The starting design is a nanobody that sits with all three CDR loops against its target, an HTH MarR-type domain-containing protein from Bacilli.

Target sequence, possibly one domain of the protein: MTIENIRQFNRYYTRILGVFDKRVFNLDYSMIDMRILGEIARNKGTTANQLAKFMRMDRSYLSRIVNKLEKAGYILRENDPNDKRIFRLFLTDEGEALNRYIEEQSNKQILELLHSLETKEITQLETAMNTIETILGQVVPKEMEEN

Starting nanobody: QVQLQESGGGLVQAGGSLRLSCAASERTLIGYSIGWFRQGPGKEREFAAAIFPFSGKTYYADSVKGRFTISRDNDKNTVYLQMNSLKPDDTAVYYCAAARFGPLRGLVDESRYDYWGQGTQVTVSS

Modelled complex:
């Protein structure tokens, strides 16, 4: 019962999140592509290894996304000042602008989802989400660890 | 597919101004770098101006810098090229082009652009 209910929720909620969308907000980028951009925005100077670990992603797959976004001019690499073998990831100015556009479109999408809900229902939803984060945060960190 | 249509070309006297428009019919131009290119009589097509999709940063060929201004209006799905202080040497067919990717230097390279308009004639008389 418990395992089945969790799996059922996961199937439902991943559909709501649109994790299968290959062209988010009329861009030629997937949900995963834009999530990687956003994680670099939140974790400036991270490495591909740290990011792949945090995202629980295959390292080669993540590298292809990073390379695509770098070629497009949204990401840049800099050598670590203390270890020239380490490359740290940053957004370019255009990458920051794209990230802001994604955040704006995501906010609009969330507002549309909540449109027909009562204030009480929105509060209940937020409380439920906080409970999920608190419980699962004991097993999977919410934030990326420092170097 | 992005289908681009230029408009606003015509005949103008030297020292005059024109504004070219580039509109898309099937997809929004948001997310695309837009470049303007021109081809004068007996000349190769050359880069004139470009604008980045999100930051709005612009880049100009030296020959038009200070006289031409590229801008975009995402609400109208249109990119503009304002051309001031026109010279007879500005006489050309002007093309707009769209690219999904674009480091700034790459925007001068025609091969980076996936979609092209048909062109609009600008003629500057003496």
């Amino acid at each position: 019962m418990t395992i089945e209910n969790i799996r059922q929720f996961n199937r439902y909620y991943t559909r709501i999140l649109g994790v299968f969308d290959k062209r988010v907000f009329n861009l030629d980028y997937s949900m995963i592509d834009m999530r990687i951009l956003g994680e670099i925005a939140r974790n400036k100077g991270t490495t591909a290894n740290q990011l792949a670990k945090f995202m629980r992603m295959d390292r080669s797959y993540l590298s292809r996304i990073v390379n695509k976004l770098e070629k497009a001019g949204y990401i840049l690499r800099e050598n670590d000042p203390n270890d020239k073998r380490i490359f740290r990831l940053f957004l370019t100015d255009e990458g920051e602008a794209l990230n802001r556009y994604i955040e704006e479109q995501s906010n609009k999408q969330i507002l549309e989802l909540l449109h027909s809900l009562e204030t009480k229902e929105i509060t209940q939803l937020e409380t439920a989400m906080n409970t999920i984060e608190t419980i699962l945060g004991q097993v999977v960190p919410k934030e990326m660890e420092e170097n | 597919q992005v289908q681009l249509q230029e408009s606003g070309g015509g005949l103008v006297q030297a020292g005059g101004s024109l504004r070219l428009s580039c509109a898309a019919s099937e997809r929004t131009l948001i997310g695309y770098s837009i470049g303007w290119f021109r081809q004068g009589p007996g000349k190769e097509r050359e880069f004139a101006a470009a604008i980045f999709p999100f930051s709005g940063k612009t880049y100009y060929a030296d020959s038009v810098k200070g006289r031409f201004t590229i801008s975009r209006d995402n609400d109208k799905n249109t990119v503009y090229l304002q051309m001031n202080s026109l010279k007879p040497d500005d006489t050309a067919v002007y093309y707009c082009a769209a690219a999904r990717f674009g480091p700034l230097r790459g925007l001068v390279d025609e091969s980076r652009y996936d979609y092209w308009g048909q062109g609009t004639q600008v003629t500057v008389s003496s």

Residues are numbered sequentially along each chain, not by an antibody scheme. Every structure and binding verdict here comes from computation rather than measurement.

In CDR2, Phe54 lies among the target's Tyr74, Glu94, Ala97, Leu98 and Tyr101. The binder's Phe52, Pro53 and Ser55 also meet Glu94, while Lys57 pairs with the target's Asp93. Arg27 of CDR1 and Arg100 of CDR3 form salt bridges to the target's Asp28. The binder's Thr28, Ile30 and Phe101 rest on the target's Asn26, Tyr101 and Ala72, respectively.

## Round 1: S55K

What does S55K do in CDR2? It scores far below the starting design. Ser55 hydrogen-bonds to the target's Glu94, and with lysine the nanobody has no reliable modelled placement. A positive charge might seem to suit glutamate, but the short hydroxyl side chain probably fits where a long one cannot.

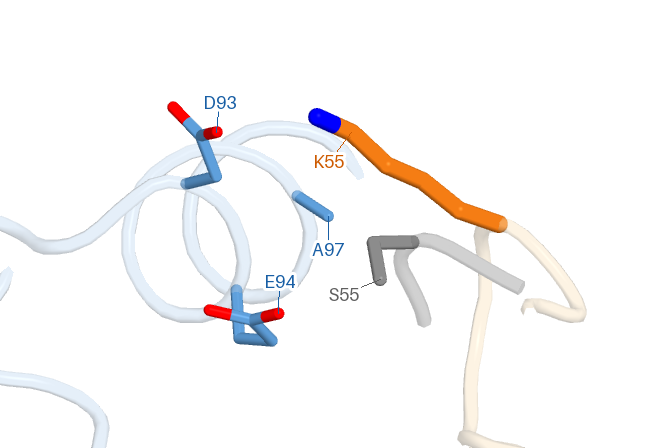
S55K beside the target's Asp93, Glu94 and Ala97, with the old side chain gray, the new one orange and target residues blue. Here and below, any dashes link polar atoms that lie close in one sampled model; the text follows the consensus of the predictions, so the two can differ.

## Round 2: F54L

How does the neighbouring edit F54L fare? It ranks far lower than the start. Phe54 fills a largely hydrophobic patch, and the leucine variant yields no trustworthy pose. Leucine is also nonpolar but may lack the broad face this patch needs.

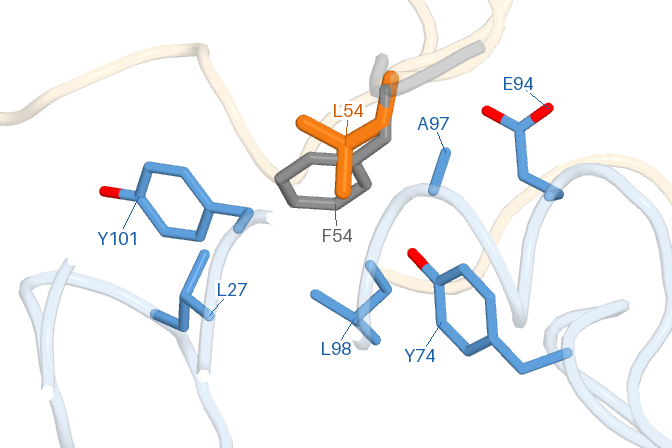
F54L with the target's Leu27, Tyr74, Glu94, Ala97, Leu98 and Tyr101.

## Round 3: F52L

What about F52L, in the same loop? The modelled interface improves, making this the best design so far. Leu52 lies against the target's Glu94 just as the ring did. Elsewhere, the binder's Phe54 gains the target's Leu27, while Arg100 stops packing against Asp28. The smaller side chain may let CDR2 settle more snugly.

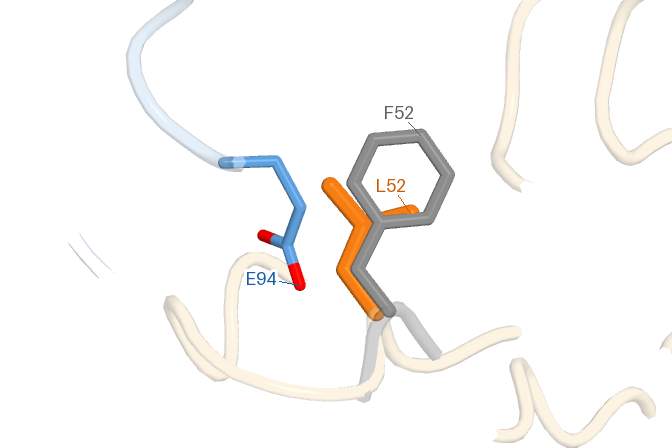
F52L next to the target's Glu94.

## Round 4: F54K

With Leu52 in place, what follows from F54K? It is predicted to weaken binding greatly. The ring's contacts with the target's Leu27, Tyr74, Ala97, Leu98 and Tyr101 give way to an uncertain pose. A flexible, charged side chain is probably a poor substitute on this nonpolar surface.

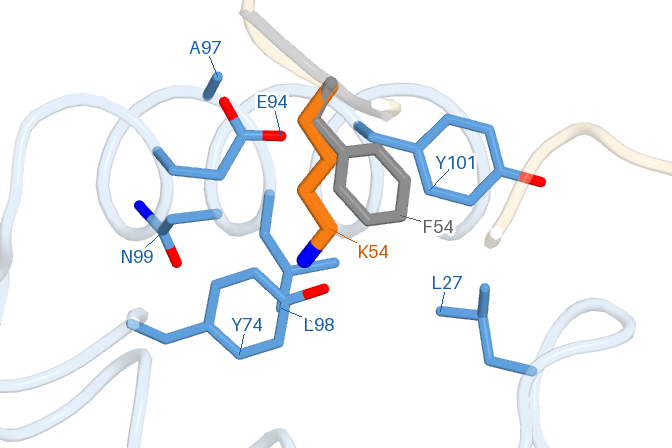
F54K, laid onto the earlier design's pose, with the target's Leu27, Tyr74, Glu94, Ala97, Leu98 and Tyr101.

## Round 5: L104P

Where does L104P in CDR3 rank? It is about level with the best design so far and is not kept. Leu104 has no consistent contact with the target, and proline only grazes the target's Gly73, so little seems to be at stake.

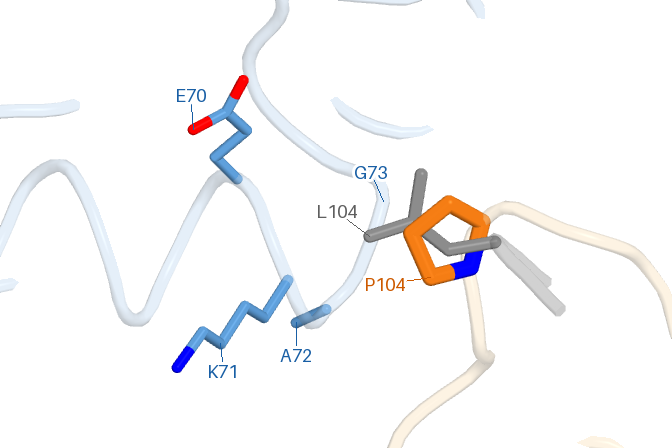
L104P near the target's Glu70, Lys71, Ala72 and Gly73.

## Round 6: S55Y

How does S55Y compare? It is far inferior by the score. Tyrosine retains a hydroxyl, but the serine's hydrogen bonds to the target's Glu94 give way to a pose that cannot be trusted. As with lysine, the side chain may simply be too large.

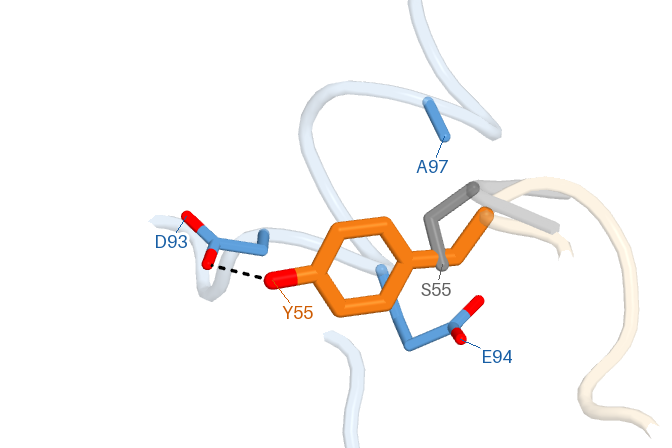
S55Y beside the target's Asp93, Glu94 and Ala97.

## Round 7: I34V+P103N

What comes of I34V+P103N, in CDR1 and CDR3? The pair ranks higher, and both edits join Leu52 in the best design so far. Neither residue at binder position 34 steadily touches the target. Pro103 brushes the target's Ala72 and Gly73, and Asn103 only Ala72, while the binder's Arg100 regains its packing against Asp28. An indirect change in loop shape is plausible, but neither edit can be credited alone.

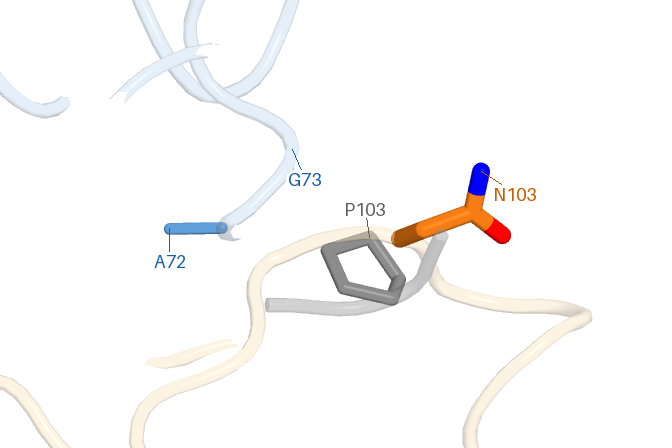
P103N near the target's Ala72 and Gly73.

## Round 8: F54I

What is the effect of F54I? The modelled interface deteriorates sharply. Ile54 keeps the backbone hydrogen bond to the target's Glu94 and still meets Ala97, Leu98 and Tyr101, but no longer packs against Leu27, Tyr74 or Glu94. The salt bridge from the binder's Lys57 to Asp93 also goes. The branched chain appears to cover only part of the patch.

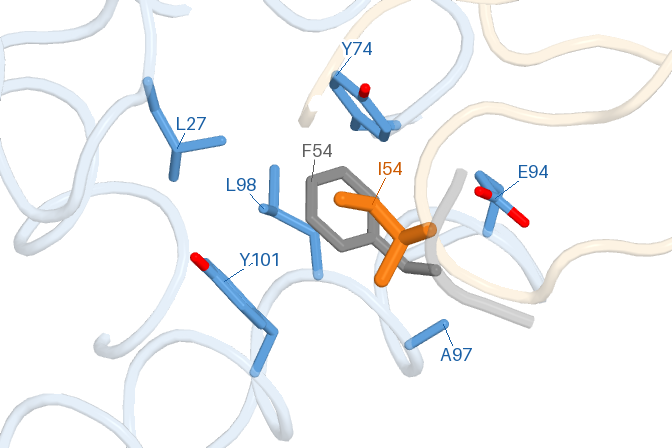
F54I among the target's Leu27, Tyr74, Glu94, Ala97, Leu98 and Tyr101.

## Round 9: Y32S

How does Y32S in CDR1 turn out? It scores far below the best design so far. In that design Tyr32 hydrogen-bonds to the target's Asp28, whereas serine makes no lasting contact. Both carry a hydroxyl, but it probably takes tyrosine's length to reach the carboxylate.

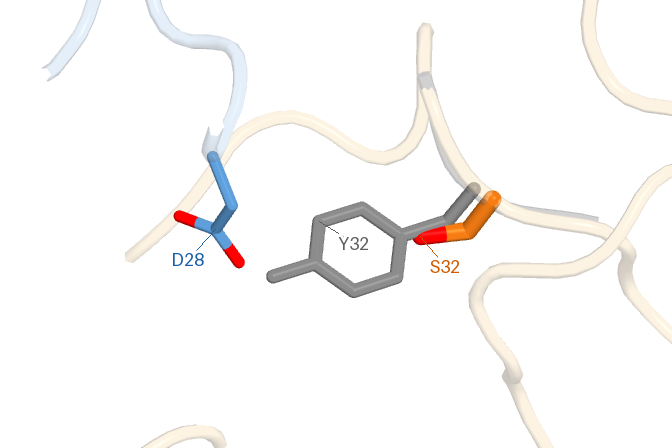
Y32S with the target's Asp28.

## Round 10: F54W

What does F54W bring? It ranks lower, though by less than the other replacements here. Tryptophan preserves the phenylalanine's contacts and adds a hydrogen bond to the target's Tyr74, so the contacts do not explain the drop. The larger ring may fit less comfortably.

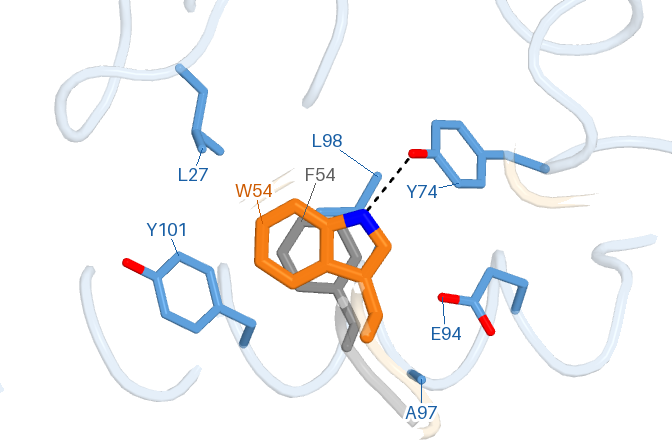
F54W among the target's Leu27, Tyr74, Glu94, Ala97, Leu98 and Tyr101.

## Round 11: F54L

How does F54L fare alongside Val34, Leu52 and Asn103? Again it is predicted to weaken binding greatly. This time there is a pose to inspect: like isoleucine, leucine keeps the backbone hydrogen bond but loses packing against the target's Leu27, Tyr74 and Glu94. Hydrophobicity without a ring's reach seems insufficient.

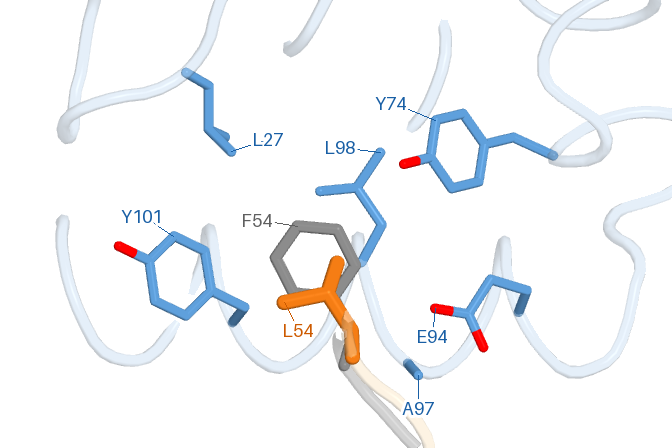
F54L with the target's Leu27, Tyr74, Glu94, Ala97, Leu98 and Tyr101.

## Round 12: F54V

And F54V? By the score it is far inferior, and no dependable pose emerges. Valine is smaller still and presumably leaves bare much of the target surface that Phe54 covers.

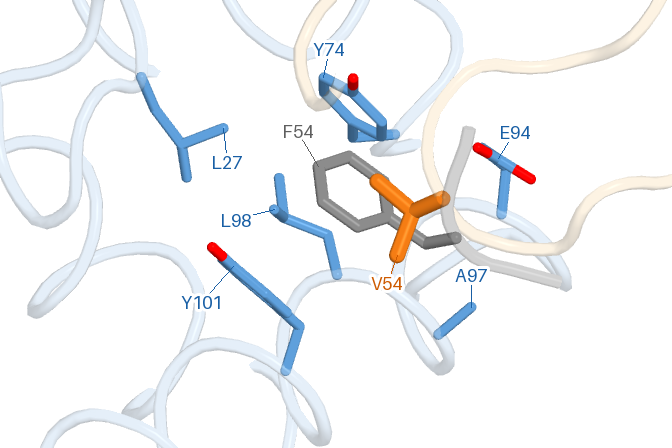
F54V with the target's Leu27, Tyr74, Glu94, Ala97, Leu98 and Tyr101.

## Round 13: F101W

What happens with F101W in CDR3? It scores below the best design so far. The binder's Phe101 rests on the target's Ala72, and tryptophan reaches Lys71 as well. The contacts offer no clear reason for the decline, but a wider footprint need not mean a better fit.

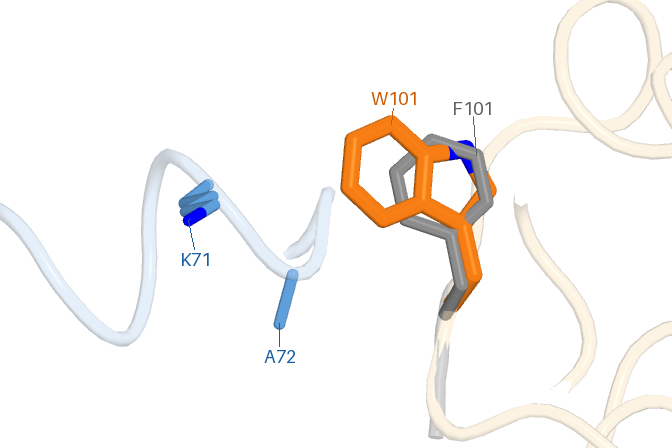
F101W against the target's Lys71 and Ala72.

## Round 14: R27N+F101D

How does R27N+F101D rank? The modelled interface deteriorates. Asn27 escapes the binder arginine's closeness to the target's like-charged Arg23, but also gives up the salt bridge to Asp28. Asp101 only skims the target's Lys71 and Ala72, where the ring packed against Ala72. Either loss, or both, could be responsible.

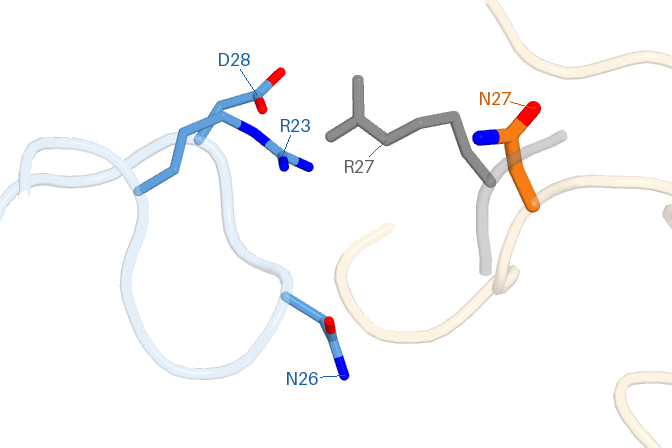
R27N near the target's Arg23, Asn26 and Asp28.

## Round 15: R100N

What does R100N do in CDR3? It is superior by the score and is kept. Arg100 packs against the target's Asp28 and forms a salt bridge with it, whereas Asn100 hydrogen-bonds to and lies against the target's Tyr29. The compact amide may suit this loop better, especially since the binder's Arg27 and Tyr32 still engage Asp28.

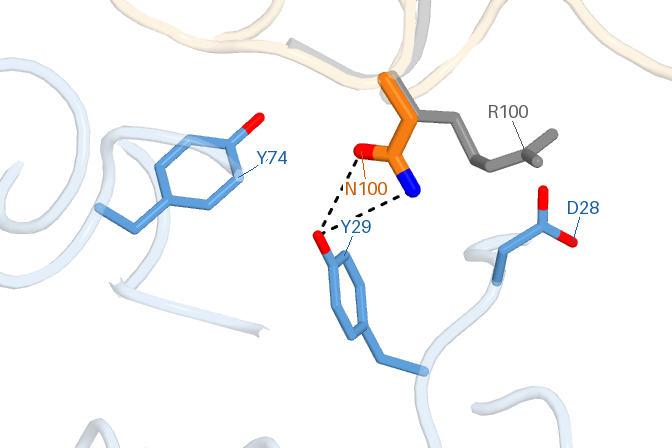
R100N with the target's Asp28, Tyr29 and Tyr74.

## The final design

The best design overall carries I34V+F52L+R100N+P103N. It ranks far higher than the start, and its interface is predicted with confidence.

Final nanobody: QVQLQESGGGLVQAGGSLRLSCAASERTLIGYSVGWFRQGPGKEREFAAAILPFSGKTYYADSVKGRFTISRDNDKNTVYLQMNSLKPDDTAVYYCAAANFGNLRGLVDESRYDYWGQGTQVTVSS

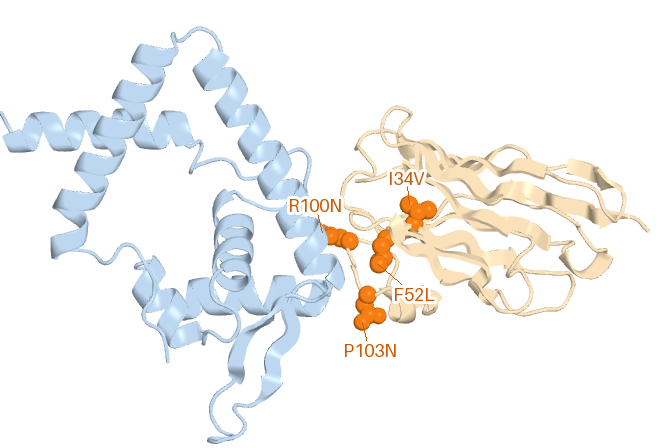
The final complex, with the target pale blue, the binder pale orange and side chains that differ from the start as orange spheres.

## What this target wants

The predictions favor phenylalanine at binder position 54, spanning the target's Leu27, Tyr74, Glu94, Ala97, Leu98 and Tyr101. Around it, they favor leucine over phenylalanine at 52 and a small serine at 55 to hydrogen-bond with Glu94. The binder's Lys57 retains its pairing with Asp93.

At the target's Asp28 and Tyr29, the preferred arrangement has the binder's Tyr32 and Arg27 engaging the aspartate and a neutral Asn100 meeting the tyrosine. The binder's Phe101 rests on the target's Ala72, to which Gly102 makes a backbone hydrogen bond. Val34 and Asn103 are supported only as a pair.

The predictions argue against aliphatic or charged residues at binder position 54, large ones at 55, shortening Tyr32, and tryptophan at 54 or 101, even where it adds contacts.